The target was a DUF479 domain-containing protein, with this sequence: MNHLAHCFLSFGDEDVLLGNFIGDFVKGKEWQRYPPQVQTGILLHRAIDSFTDNHPATEQSVRRIRALAGRYAPPLVDILYDYLLALHWDQFSEEPFEVFAQKTYTQLANRGAEMPPVLSERLPRMLEGRFLHGYTHREGLDWVLNRFSLRIPTRFDPKALSEAFFADLEGFSTDFKVFFPDLLQESRRFLQQNK

The starting design was a 79-residue minibinder: SQAEENEKRFKKVVKLKLNMLMDPPEEVRRKHDTAATREADARQLESMLNELKAIPMEKDPDYRYLRQLLEDPIAALRQ

The site mixed hydrophobic patches with many charged residues. Binder helix 1 lay across the target's F25, Y72, I79 and F148. Helices 2 and 3 met a charged stretch of target helix carrying E121, R122, R125 and E128, while helix 4 and the loop before it reached the target's R71, I152 and P153. All structures and binding outcomes here were computed predictions, with no measured affinities behind them. Each candidate was made from the best design so far and compared with it.

The first candidate, D41→E in binder helix 3, greatly reduced predicted binding. D41 had formed a salt bridge with the target's R125, but with glutamate the binder could not be placed reliably. Since the charge was conserved, the extra methylene group may have spoiled the geometry of the pair.

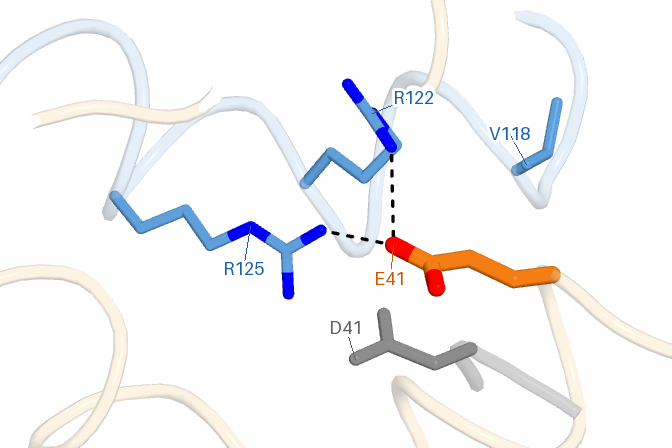
D41→E near the target's V118, R122 and R125, with the old side chain gray, the new one orange and target residues blue. The close-ups each come from a single predicted structure, whose polar contacts are dashed; a bond that most other predictions lack is treated as absent in the text.

With K17→E in helix 1, predicted binding was essentially unchanged. The lysine had sat near the target's R151, positive beside positive, whereas glutamate formed a salt bridge with R151 and rested against it and F148. Elsewhere, the binder's D23 and P25 lost contact with the target's M126 and G129, which may have offset the better charge match. The change was not kept.

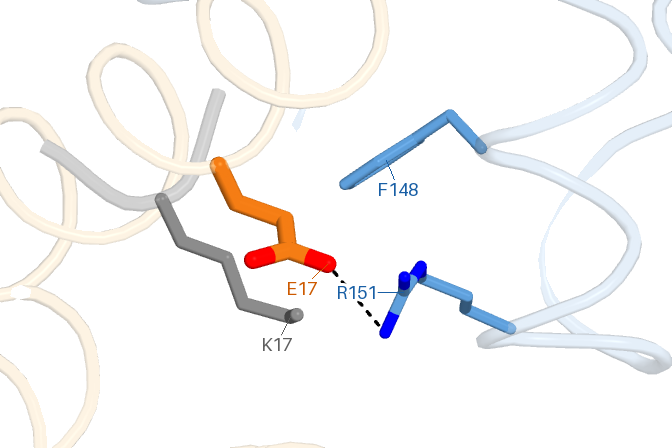
K17→E beside the target's F148 and R151.

L66→P in helix 4 made the modelled interaction far weaker. The leucine had leaned on the target's P153, and the variant had no dependable bound structure. Proline lacks the amide hydrogen needed for helical hydrogen bonding, so it probably disturbed the helix as well as removing a hydrophobic contact.

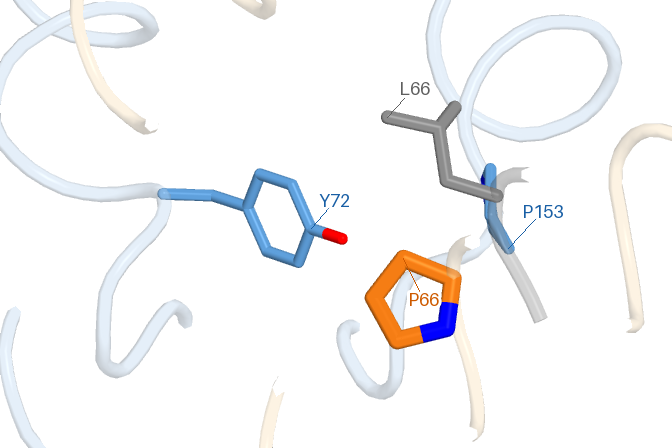
L66→P with the target's Y72 and P153.

V14→L in helix 1 left predicted binding about the same. Valine had touched the target's Y72 and I152; leucine kept Y72 and exchanged I152 for P75 and F148. This hydrophobic patch apparently accommodated either side chain, and valine stayed.

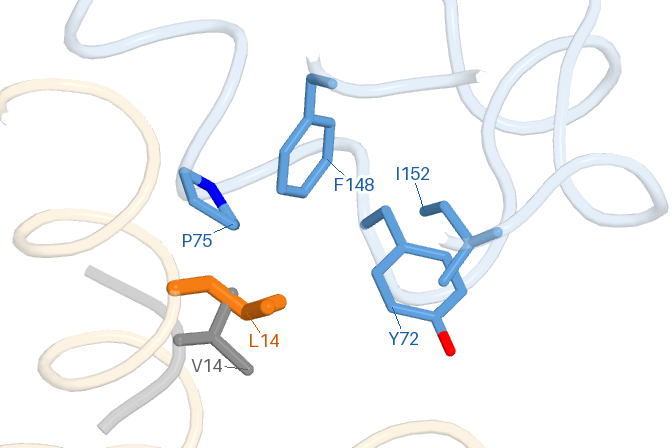
V14→L among the target's Y72, P75, F148 and I152.

The modelled interaction got weaker with A40→R in helix 3. Like alanine, arginine lay against the target's E121, but it formed no salt bridge despite the opposite charge. Contacts also shifted along helix 1, where the binder's K15 and N19 lost hydrogen bonds to the target's M1 and N2. The local contacts alone did not explain the loss.

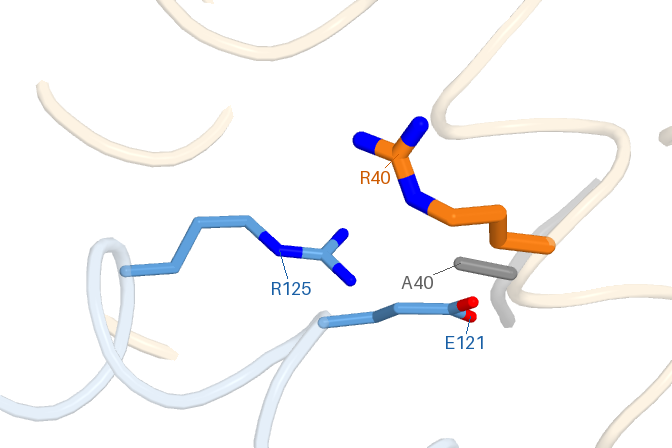
A40→R near the target's E121 and R125.

F10→S in helix 1 sharply reduced predicted binding. The phenylalanine ring had covered the target's R71 and Y72, and with serine no trustworthy complex emerged. A small hydroxyl side chain probably offered too little surface to replace the ring.

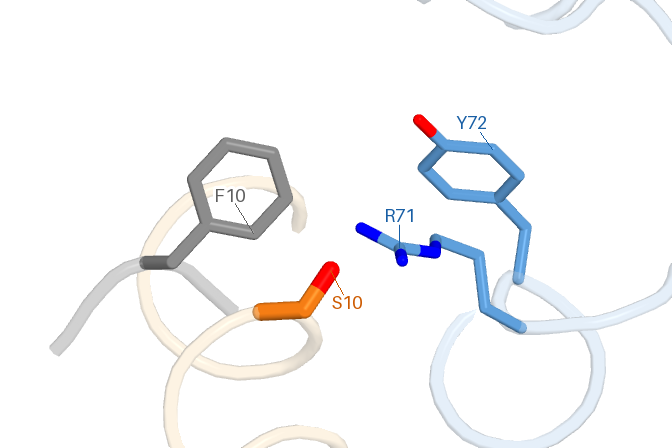
F10→S beside the target's R71 and Y72.

At the same position, F10→Q also made the modelled interaction much weaker, again leaving the binder's placement uncertain. Glutamine is longer than serine, but polar and flexible. Together, these candidates suggested that the target's R71 and Y72 favored a broad hydrophobic partner, such as an aromatic ring.

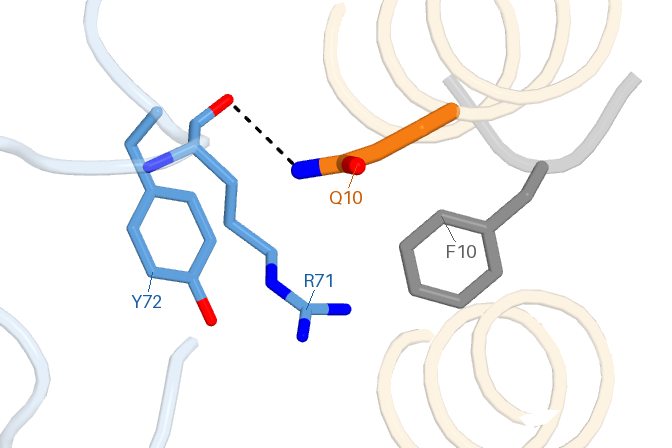
F10→Q beside the target's R71 and Y72.

Predicted binding was greatly reduced by D60→R, in the loop before helix 4. The aspartate had made a salt bridge with the target's R71. No reliable arrangement was found for the variant, but reversing the charge plausibly turned attraction into repulsion.

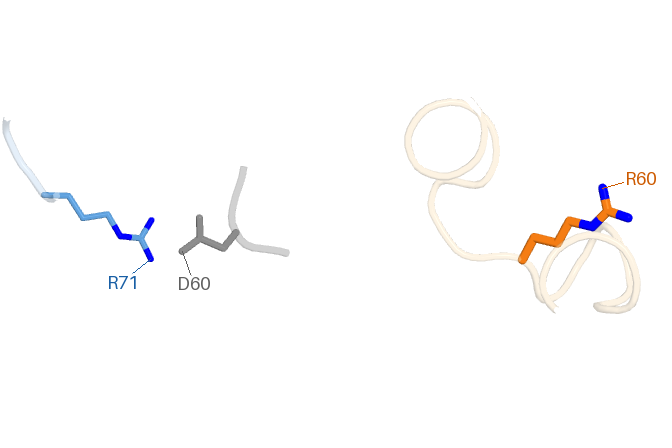
D60→R near the target's R71, with the variant laid onto the earlier design's pose.

D60→L likewise gave a far weaker modelled interaction, with no well-defined complex. Leucine is neutral, so repulsion could not account for both results. The simpler inference was that this binder position needed its carboxylate to pair with the target's R71. The starting sequence remained the best design so far.

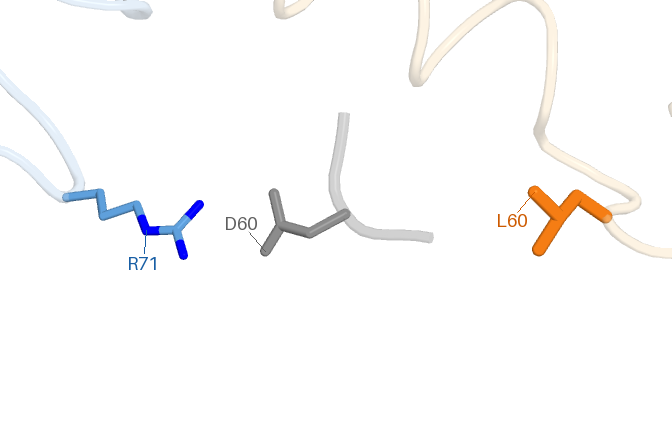
D60→L near the target's R71, superimposed on the earlier design's pose.

Y65→E in helix 4 improved predicted binding. Tyrosine had rested on the target's P153, whereas glutamate hydrogen-bonded to Y72 and lay against Y72, I152 and R155. A carboxylate probably suited this spot because it could accept a hydrogen bond close to a positive residue. Elsewhere, the binder's K12 gained a hydrogen bond to the backbone of the target's D24, and the binder's K17 no longer sat close to the target's R151. This candidate became the best design so far, and E65 was carried forward.

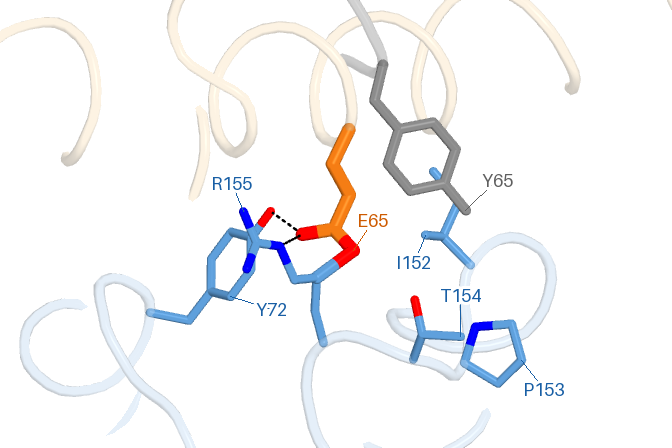
Y65→E among the target's Y72, I152, P153, T154 and R155.

On that background, L18→V in helix 1 made the modelled interaction much weaker. Leucine had reached into a hydrophobic cluster formed by the target's P75, L76, I79 and F148; valine touched only I79 and F148. The shorter side chain probably left the space underfilled, and its branching near the backbone is also less favorable in a helix.

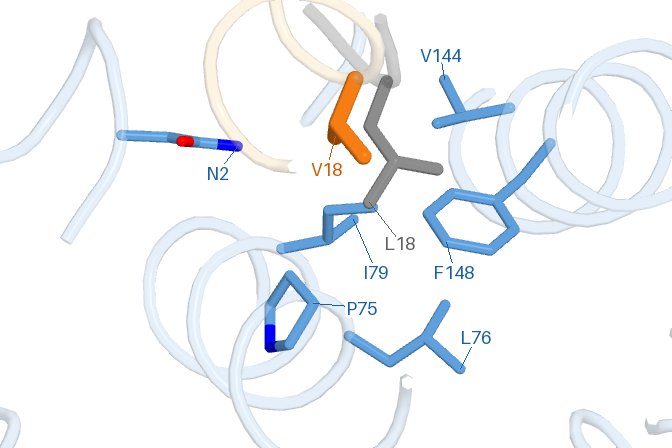
L18→V with the target's P75, L76, I79, V144 and F148.

A42→L in helix 3 reduced predicted binding. Neither side chain made a persistent contact with the target, so any effect was presumably indirect. The binder's M20, D23 and E26 lost contact with the target's R122, M126 and W143, respectively, perhaps because the added bulk altered how the binder's helices fitted together.

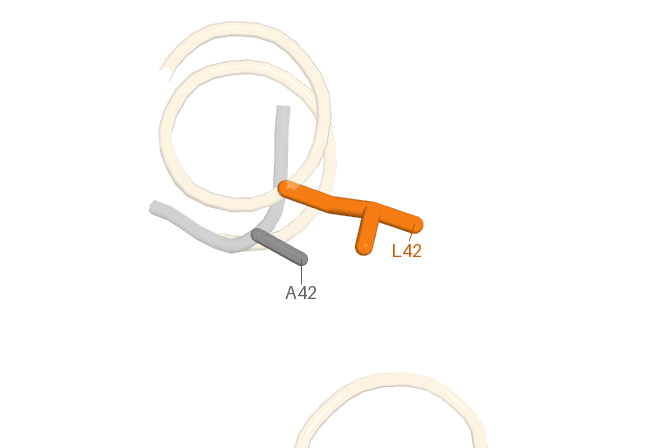
A42→L, with no target residue close enough to be drawn.

The next candidate, N19→Y in helix 1, had a weaker modelled interaction. Asparagine had hydrogen-bonded to the target's N2 and touched H3. Tyrosine spread across the target's N2, H3, D24 and F25, and its hydrogen bond went to D24 instead. The wider contact did not help, suggesting that a compact amide fitted this polar corner better.

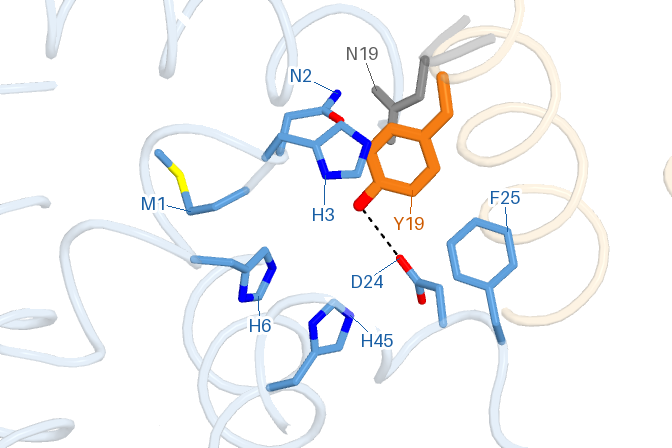
N19→Y among the target's N2, H3, D24, F25 and their neighbors.

With S47→F in helix 3, the modelled interaction got far stronger. Serine had only grazed the target's K27 and V118, while phenylalanine settled against both and against F25. The ring probably covered a hydrophobic patch that serine had left open, including the hydrocarbon part of the lysine. In helix 1, the binder's K15 gained a salt bridge with the target's D78, and the backbones of the binder's L18 and N19 gained hydrogen bonds to the target's Y135. F47 joined E65 in the best design so far.

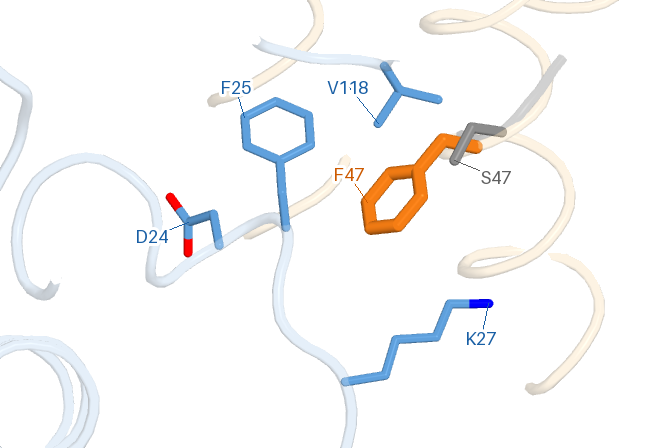
S47→F with the target's D24, F25, K27 and V118.

Predicted binding was about the same after K11→E in helix 1. Lysine had formed salt bridges with the target's D53 and D78 and touched P74 and P75; glutamate retained only the proline contacts. The contacts did not explain why this charge reversal was tolerated, although salt bridges can contribute little once the cost of shedding water is paid. Lysine was retained.

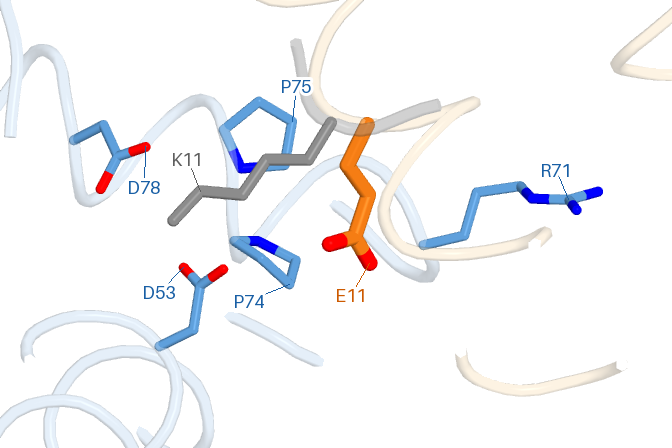
K11→E near the target's D53, R71, P74, P75 and D78.

K17→Y in helix 1 made no clear difference to the modelled interaction. In this background lysine lay against the target's F148, and tyrosine kept that contact while adding packing and a hydrogen bond with R151. However, the backbone hydrogen bonds from the binder's L18 and N19 to the target's Y135 disappeared, possibly cancelling the gain. The change was not carried forward.

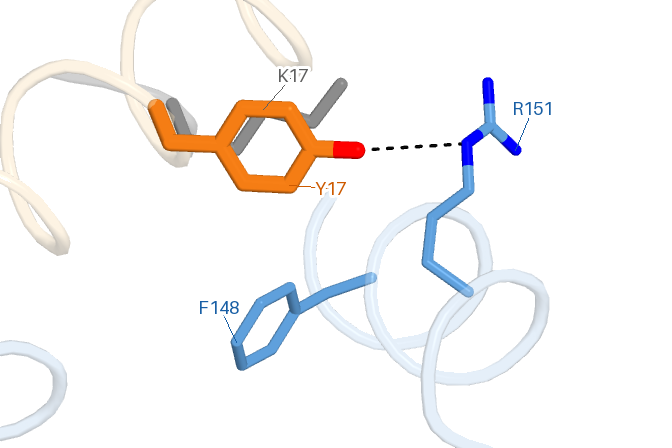
K17→Y beside the target's F148 and R151.

The best design overall combined Y65→E and S47→F, and its predicted binding was greatly improved over the start: SQAEENEKRFKKVVKLKLNMLMDPPEEVRRKHDTAATREADARQLEFMLNELKAIPMEKDPDYRELRQLLEDPIAALRQ

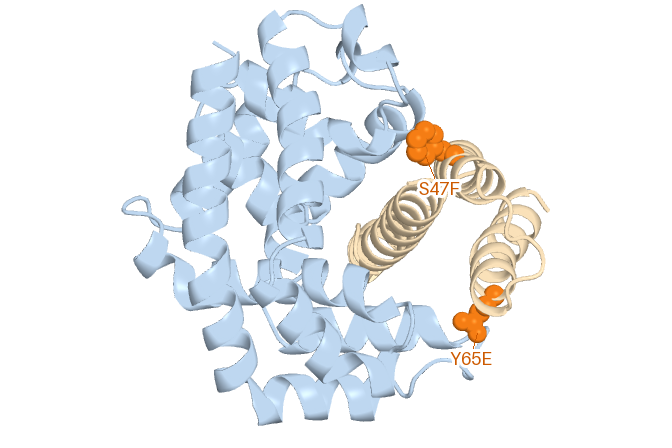
The whole final complex, with the target pale blue, the binder pale orange and the changed side chains, E65 and F47, as orange spheres.

Taken together, the predictions favored a binder that filled the target's hydrophobic patches with sufficiently large side chains. That meant an aromatic ring at binder position 10 against the target's R71 and Y72, leucine at 18 beside the target's F148, and phenylalanine at 47 against the target's F25, K27 and V118. Around these, they favored well-placed polar groups: aspartate at 41 for the target's R122 and R125, aspartate at 60 for its R71, glutamate at 65 for its Y72 and R155, and asparagine at 19 for its N2 and Y135.

Binder positions 11, 14 and 17 tolerated the replacements tried, without a clear predicted benefit. The predictions argued against polar replacements at 10, a shorter side chain at 18, a longer acid at 41, loss of the negative charge at 60, proline at 66, and added bulk at 19, 40 or 42.